# Antibody substitutions against a Nocardia TetR family regulator

The target is a TetR family transcriptional regulator from Nocardia.

Target sequence: MSALWPAIKATPERQVRTLEATIAALRRRWDGRADCVADPAVSALFRDLDTEVAAYLQLCAERSQTQWIEPVEAIAAYVVAVMQGTILRWLADCDDETTLVVFDDLVSTLTTKAVDL

Starting antibody Fv, numbered sequentially along each chain: VH: EVQLQESGPSLVKPSQTLSLTCSVTGDSVTSGYWSWIRKFPGNKLEYMGYINKSGSAYYHPSLKSRISITRDTSKNQYYLQLNSVTTEDTATYYCASYITDVWGAGTTVTVSS VL: DIVLTQSPATLSVTPGDSVSLSCRASQSVFSALHWYQQKSHESPRLLIKYASYRDSGIPSRFSGSGSGTDFTLSINSVETEDFGMYFCQQNFLSPLTFGGGTKLEIK

The predicted pose of the binder on its target:
């Protein structure tokens, strides 16, 4: 399970595309609207990304003969949220050190959510 | 050793709220993820939802408008409420750990007038 | 929703026979597939987790195999206590779903 770092590194292009779509959708909505109305296209991008991360987490658990003690779909959404926020911040400040610290903390957190089979 | 036991009424009238309790022993209700699962006549099983370590719940989409899963940490119990029941909610209700290695004995609830 | 289709619906065997029960998923669940036994008037019992791992205390005559969409529960030399219902369940994506079950009965 501690080998989840490759999963975090494997999707940077997908992460950037998802951020671009999200920012575009937010700009269209932020213009004075009080209600949160889901954008079907952007929602689908997040569902796809969550599912892809969930699949990778499941494969990592299989390789390490461990099981997730929390719902893998919820863990995936947490991972995606951290990755998106970290990438957004890195694009703004180019701070490699903070980016690596955040990803190391993410990996450490994930290991607490798995136990041996 | 973790043990789970359901309790609650065996008969509920249509349109009323079904309320069940799961008593947890051998572990804290805050140390794990805890589920409600039901079995209909005809041997169909449905995963209804779970409550996580912080007390937040997930629900099956078909039940989301009328289900609530909560807990009481001082009693080490978690609960199911299902509003506006119909005869189609007649089932045996189980509490179980999220990874489903521990199940309660089950409680049969009939919805009938 | 991920649909799990179990076959056959009923399997009639004599004690001592070896059998295989099938579970097919409508999309890949990887190895996040569990098998349960339920006898009359009992709660479900976890037999096999993650396609192939026996839960603690489960006899070695039970084994599981498969990944992706096609899964098999095998019982070598069925014993009289093995008759009852068998369910598969996927634990990959919400909503978590169960198969319709296979009834293992005496011939």
């Amino acid at each position: 399970m501690s080998a989840l770092w490759p999963a975090i590194k494997a999707t940077p292009e997908r992460q950037v595309r998802t951020l671009e779509a999200t920012i575009a959708a937010l700009r269209r909505r932020w213009d004075g609207r009080a209600d949160c109305v889901a954008d079907p296209a952007v929602s689908a991008l997040f569902r796809d990304l969550d599912t892809e991360v969930a699949a990778y987490l499941q494969l990592c658990a299989e390789r390490s003969q461990t099981q997730w003690i929390e719902p893998v779909e919820a863990i995936a959404a947490y991972v995606v949220a951290v990755m998106q926020g970290t990438i957004l911040r890195w694009l703004a400040d180019c701070d490699d050190e903070t980016t690596l610290v955040v990803f190391d903390d993410l990996v450490s957190t994930l290991t607490t959510k798995a136990v041996d089979l | 050793e973790v043990q789970l036991q359901e309790s609650g009424p065996s008969l509920v009238k249509p349109s009323q709220t079904l309320s069940l309790t799961c008593s947890v022993t051998g572990d804290s209700v805050t140390s794990g993820y805890w589920s409600w699962i039901r079995k209909f006549p005809g041997n169909k099983l449905e995963y209804m939802g779970y409550i996580n370590k912080s007390g937040s719940a997930y629900y099956h989409p078909s039940l989301k408008s009328r289900i609530s899963i909560t807990r009481d940490t001082s009693k080490n119990q978690y609960y199911l409420q299902l509003n506006s029941v119909t005869t189609e909610d007649t089932a045996t209700y189980y509490c179980a750990s999220y990874i489903t290695d521990v199940w309660g004995a089950g409680t049969t609830v009939t919805v009938s007038s | 929703d991920i649909v799990l289709t179990q076959s056959p619906a009923t399997l009639s065997v004599t004690p001592g026979d070896s059998v295989s029960l099938s579970c097919r998923a409508s999309q890949s669940v990887f190895s996040a597939l569990h098998w349960y036994q339920q006898k009359s008037h009992e709660s479900p019992r976890l037999l096999i987790k993650y396609a192939s791992y026996r839960d603690s205390g489960i006899p070695s005559r039970f084994s599981g195999s498969g990944s992706g969409t096609d899964f098999t529960l095998s019982i070598n030399s069925v014993e009289t206590e093995d008759f009852g219902m068998y369910f598969c369940q996927q634990n990959f994506l919400s909503p978590l779903t169960f198969g319709g079950g296979t009834k293992l009965e005496i011939k």

All structures and binding changes described here are a computational model's predictions, not experimental observations.

## Step 1: L:N91Y

L:N91, in CDR-L3, only grazes target V72. (H: and L: mark the antibody's heavy and light chains; unprefixed residues are the target's.) L:N91Y is worth a look, because it is predicted to impair binding. The variant has no reliable pose, perhaps because the ring needs more room than this site offers. The starting design remains the incumbent.

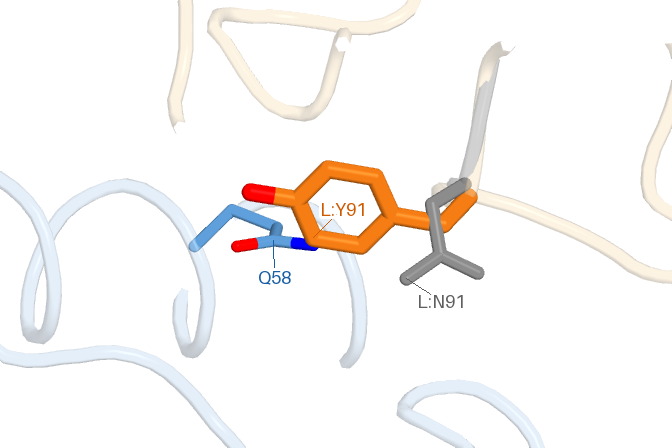
L:N91Y near target Q58, with the old side chain gray, the new one orange and target residues blue. Throughout, dashed lines are the polar contacts of just the one model drawn; the text goes by what most predictions agree on, which may be fewer bonds.

## Step 2: H:Y98D, L:F30D, L:A32I, L:S94N

H:Y98 in CDR-H3 rests against E70 and P71, and L:F30 in CDR-L1 against A55 and L59. L:A32 brushes Q58, while L:S94 hydrogen-bonds to E73. Under these substitutions, predicted binding is much worse, and the model cannot place the antibody with confidence. Aspartates plausibly suit neither the nonpolar patch nor the acidic E70, though no substitution is isolated.

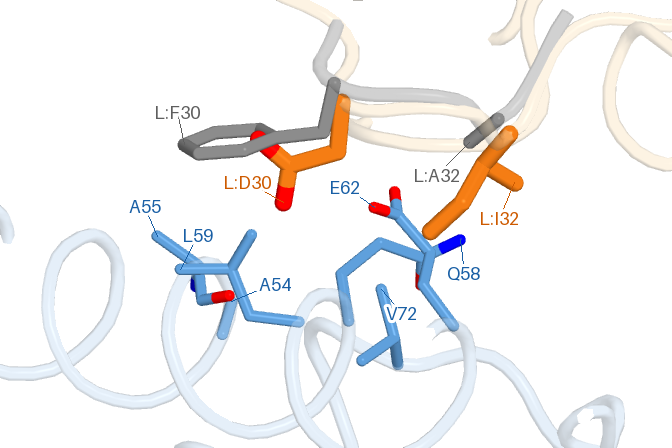
L:F30D and L:A32I, laid onto the earlier pose, near target A55, Q58 and L59.

## Step 3: H:Y98D, L:Y53K, L:N91S

H:Y98 covers E70 and P71, L:Y53 in CDR-L2 leans on L117, and L:N91 skims V72. In this variant, the modelled interaction is greatly weakened. No dependable pose emerges. Exchanging aromatic rings for charges may cost too much packing, so the incumbent stays.

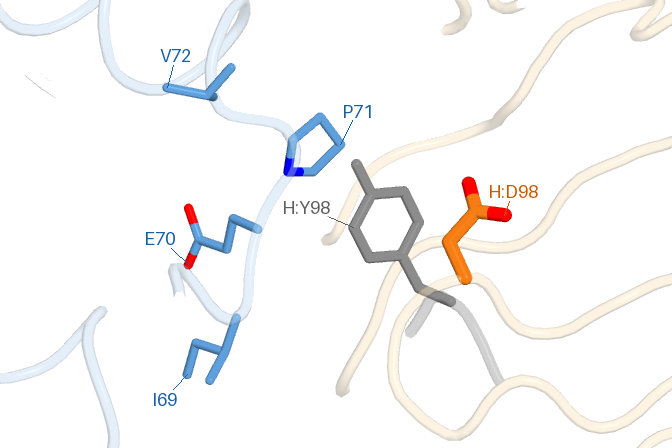
H:Y98D beside target I69, E70, P71 and V72.

## Step 4: H:Y33R, H:Y98R, L:Y53F

H:Y33 in CDR-H1 hydrogen-bonds to E70 and, like H:Y98, lies against E70 and P71. L:Y53 contacts L117. The predicted outcome is a large loss of affinity, with the pose left uncertain. Arginine complements glutamate in charge, but may be a poor replacement for rings that fit against a proline.

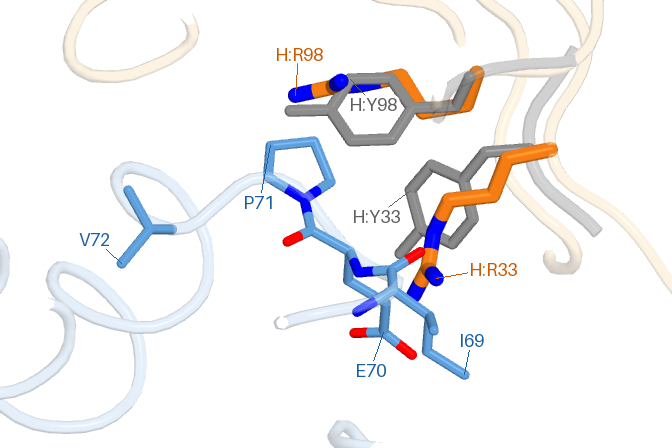
H:Y33R and H:Y98R, laid onto the earlier pose, around target E70 and P71.

## Step 5: L:S31Y, L:K49P, L:F92W, L:L93G

L:S31 in CDR-L1 hydrogen-bonds to E62, and the framework residue L:K49 touches L117. In CDR-L3, L:F92 covers A54 and A55, and L:L93 meets E73. With these substitutions, the antibody likely ranks far below the incumbent as a binder. It finds no convincing pose. Larger rings could crowd the target helix, while proline and glycine could disturb the antibody's backbone.

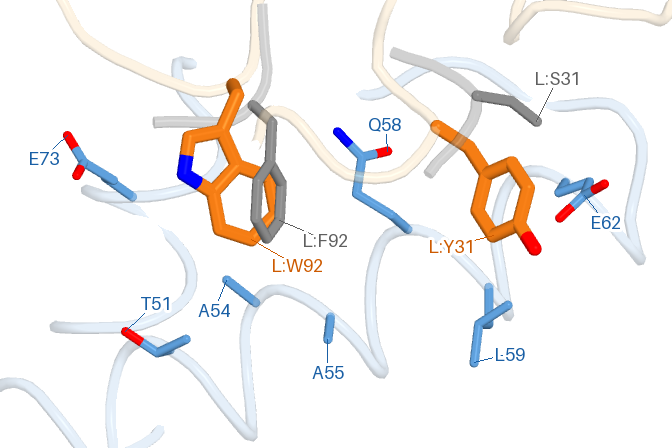
L:F92W and L:S31Y near target A54, A55 and E62.

## Step 6: H:Y50F, H:Y98F, L:K49G, L:Y53W

H:Y50 in CDR-H2 sits against P71, and H:Y98 against E70 and P71. L:K49 and L:Y53 flank L117. Against the target, this set makes for a much worse predicted binder. Although every aromatic position stays aromatic, the pose is unresolved, leaving no contacts to explain the loss.

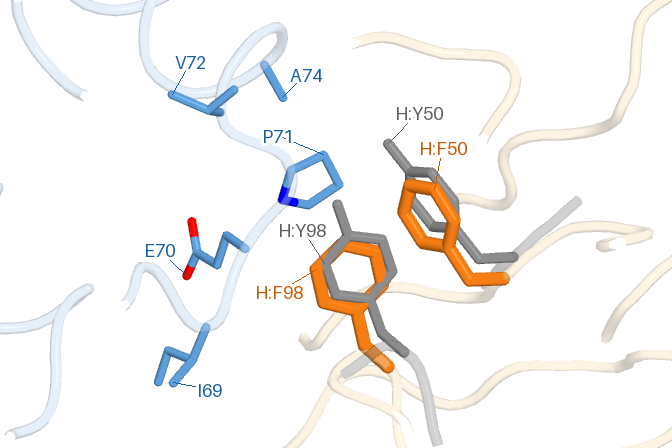
H:Y98F and H:Y50F around target E70 and P71.

## Step 7: H:K53S, L:S31F, L:Y50R

H:K53 in CDR-H2 just reaches I69 and E70. L:S31 hydrogen-bonds to E62, and L:Y50 in CDR-L2 rests on Q67 and L117. The combination merits a look, because it is expected to impair binding.

L:R50 keeps that packing and adds hydrogen bonds to Q58, which L:F92 now also touches. However, L:F31 meets E62 without hydrogen bonding, and H:S53 makes no lasting contact. These losses may outweigh the gains, and the starting design is still the incumbent.

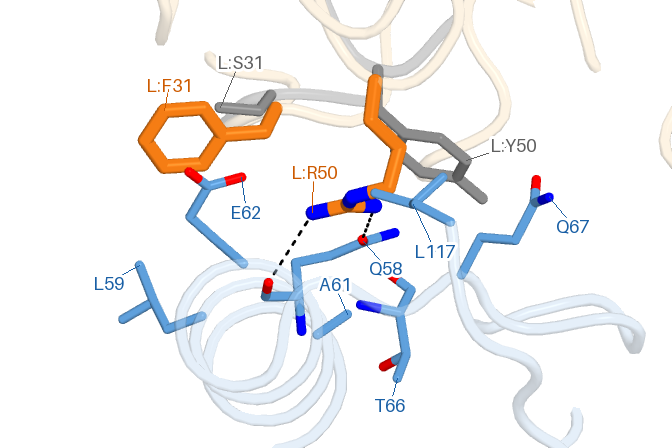
L:Y50R and L:S31F among target Q58, E62, Q67 and L117.

## Step 8: L:S31N

L:S31 lies against E62, hydrogen-bonding through both backbone and side chain. Under L:S31N, predicted binding is better. Asparagine gives up those bonds but stays against E62 and hydrogen-bonds to Q58. Its slightly longer, neutral amide seems well sized to span these neighbours on the helix. This variant becomes the incumbent.

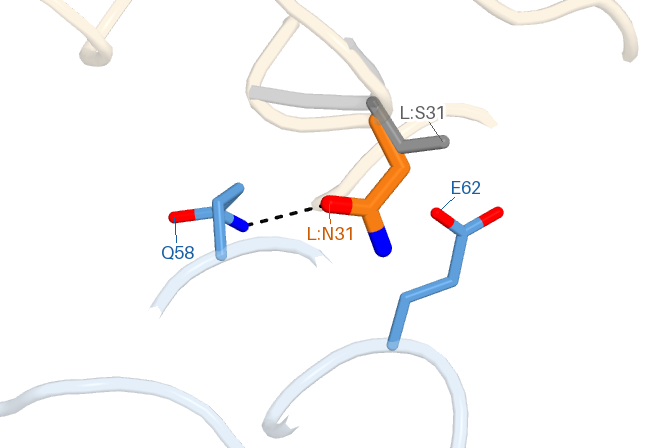
L:S31N beside target Q58 and E62.

## Step 9: H:T100L, L:F30V, L:N31S, L:N91E

H:T100 in CDR-H3 has no persistent target contact. L:F30 covers A55, Q58 and L59, L:N31 hydrogen-bonds to Q58, and L:N91 grazes V72. In this variant, the computed interaction is much weaker.

H:L100 stays clear of the target, L:V30 keeps the ring's partners, and L:F92 picks up T51. L:S31 bonds to E62 instead of Q58, undoing the previous improvement. L:E91 only brushes Q58, W68 and V72, so an unpaired charge may add to the cost. The incumbent stands.

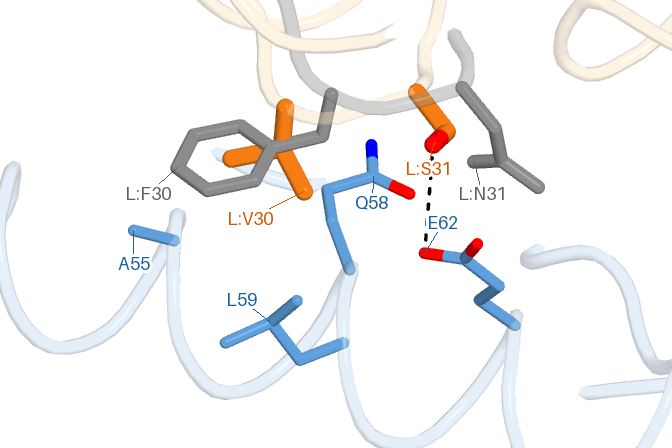
L:F30V and L:N31S along target A55, Q58, L59 and E62.

## Step 10: H:Y33D

H:Y33 hydrogen-bonds to E70 and lies across E70 and P71. The predicted outcome for H:Y33D is a loss of affinity. Aspartate makes only glancing contact with I69 and P71, and a new hydrogen bond from L:S67 to E62 does not compensate. Losing the ring and bringing negative charge near E70 probably both hurt.

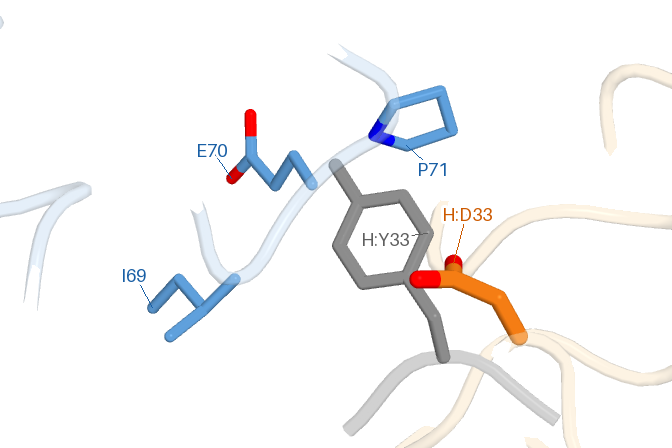
H:Y33D next to target I69, E70 and P71.

## Step 11: L:N31K

L:N31 hydrogen-bonds to Q58 and rests against E62. With L:N31K, the antibody likely ranks below the incumbent as a binder. Lysine touches E62 without forming a salt bridge, and the Q58 bond disappears, although H:Y98 gains contact with I69. A well-placed amide appears to matter more here than opposite charge, so L:N31 stays.

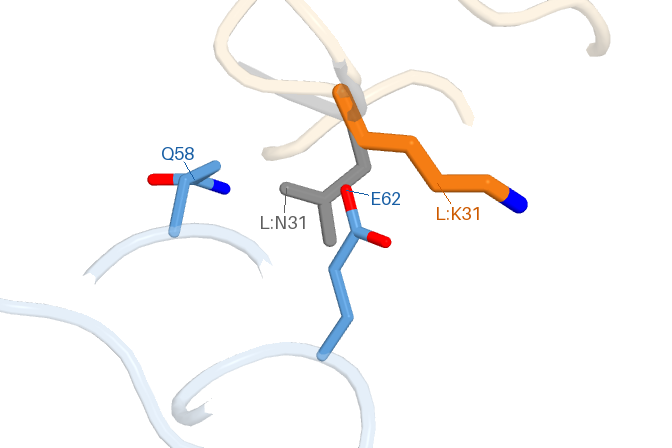
L:N31K beside target Q58 and E62.

## Step 12: H:K53R, H:T100L, L:F30V, L:L96Y

H:K53 skims I69 and E70, and L:F30 covers A55, Q58 and L59. Neither H:T100 nor L:L96 in CDR-L3 holds a steady contact. Together, these substitutions make for a better predicted binder, and all pass into the new incumbent.

H:R53 lies against E70 and forms a salt bridge with it, while H:Y33 loses its hydrogen bond there. L:V30 retains the helix contacts, L:Y96 brushes P71 and E73, and H:Y98 extends to I69. H:L100 remains out of contact. The salt bridge is a plausible source of the gain, but is not tested alone. H:T100L and L:F30V also appear in step 9, so they are tolerable here without being shown to help.

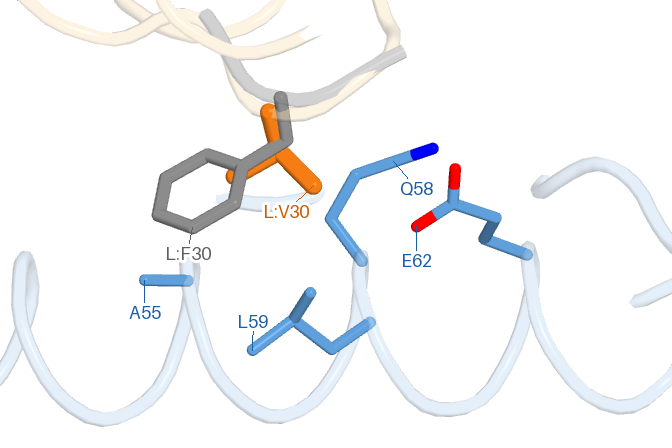
L:F30V against target A55, Q58 and L59.

## Step 13: H:Y50S, L:Y50F, L:Y53N, L:L93D

H:Y50 rests on P71, L:Y50 on Q67 and L117, and L:Y53 on L117. L:L93 now lightly touches T51 and E73. This set deserves a look, because it is predicted to impair binding severely.

L:F50 preserves its packing, but H:S50 lets go of P71 and L:N53 only grazes Q65 and L117. L:D93 puts negative charge beside E73. Elsewhere, H:R53 loses packing with E70 and L:F92 with V72, while L:A32 gains Q58. Thinner packing and charge repulsion probably combine, and the incumbent is kept.

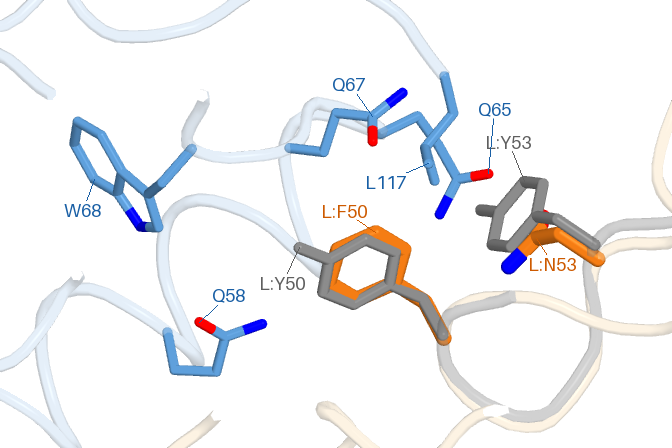
L:Y50F and L:Y53N near target Q65, Q67 and L117.

## Step 14: H:Y98N, L:Y50K, L:Y96L

H:Y98 spans I69, E70 and P71, L:Y50 contacts Q67 and L117, and L:Y96 brushes P71 and E73. Under these substitutions, expected binding is far worse, and the incumbent stays. The pose becomes unreliable, as in every variant that replaces H:Y98. That suggests this tyrosine anchors the complex, though it is never changed alone.

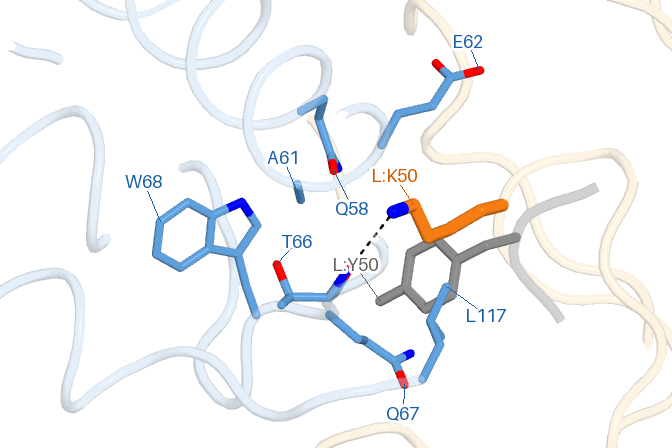
L:Y50K among target Q58, E62, Q67 and L117.

## Step 15: H:Y50F, L:Y50N, L:Y53H

H:Y50 lies against P71, L:Y50 against Q67 and L117, and L:Y53 against L117. In this variant, the modelled interaction is strengthened, and it becomes the incumbent.

H:F50 still covers P71, suggesting that the hydroxyl is dispensable. L:N50 trades its packing for a hydrogen bond to Q58. L:H53 keeps L117 while touching and hydrogen-bonding to E62. L:N31 exchanges packing on E62 for a hydrogen bond, H:Y33 regains its bond to E70, and H:I99 meets I69. A polar network around Q58 and E62 may explain the gain, though the substitutions' shares cannot be separated.

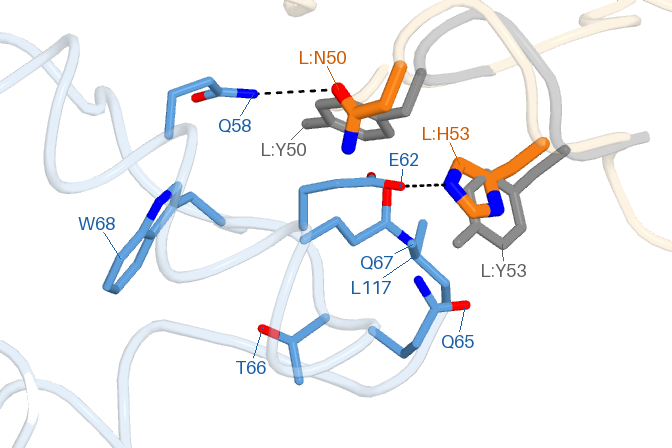
L:Y50N and L:Y53H near target Q58, E62 and L117.

## What this target wants from a binder

The best design comes from step 15 and carries H:Y50F, H:K53R, H:T100L, L:F30V, L:S31N, L:Y50N, L:Y53H and L:L96Y. It is predicted to bind far better than the start, with a confidently modelled interface.

Final sequence: VH: EVQLQESGPSLVKPSQTLSLTCSVTGDSVTSGYWSWIRKFPGNKLEYMGFINRSGSAYYHPSLKSRISITRDTSKNQYYLQLNSVTTEDTATYYCASYILDVWGAGTTVTVSS VL: DIVLTQSPATLSVTPGDSVSLSCRASQSVVNALHWYQQKSHESPRLLIKNASHRDSGIPSRFSGSGSGTDFTLSINSVETEDFGMYFCQQNFLSPYTFGGGTKLEIK

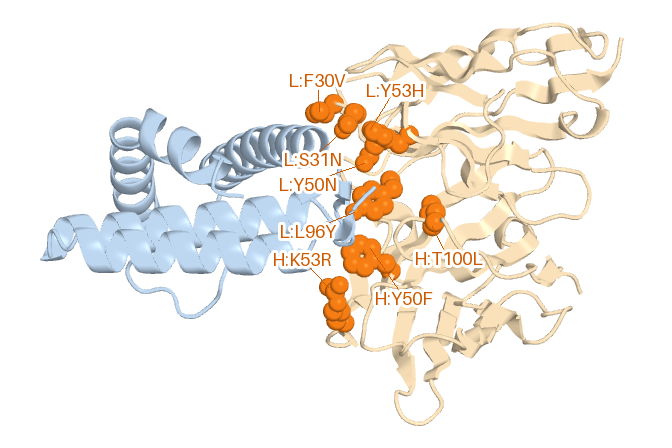
The final complex, with the target pale blue, the antibody pale orange and side chains that differ from the start as orange spheres.

At the target's I69–P71 loop, the predictions favor aromatic cover from H:Y33, H:F50 and H:Y98, with H:I99 against I69 and H:R53 pairing with E70.

Along the helix, they favor nonpolar side chains at L:V30, over A55 and L59, and L:F92, over T51, A54, A55 and nearby V72. Q58 and E62 suit compact hydrogen-bonding residues: L:N31, L:N50 and L:H53. Of these, only L:N31 shows a predicted benefit on its own. L:K49 and L:H53 cover L117, while L:L93 packs against E73 and L:S94 hydrogen-bonds to it.

The predictions disfavor acidic side chains near E70 or E73, tyrosine in place of L:N91, lysine or large rings in place of L:N31, and replacing H:Y98. Only the warnings about H:Y33D, L:N91Y and L:N31K rest on single substitutions; the others are inferred from combinations.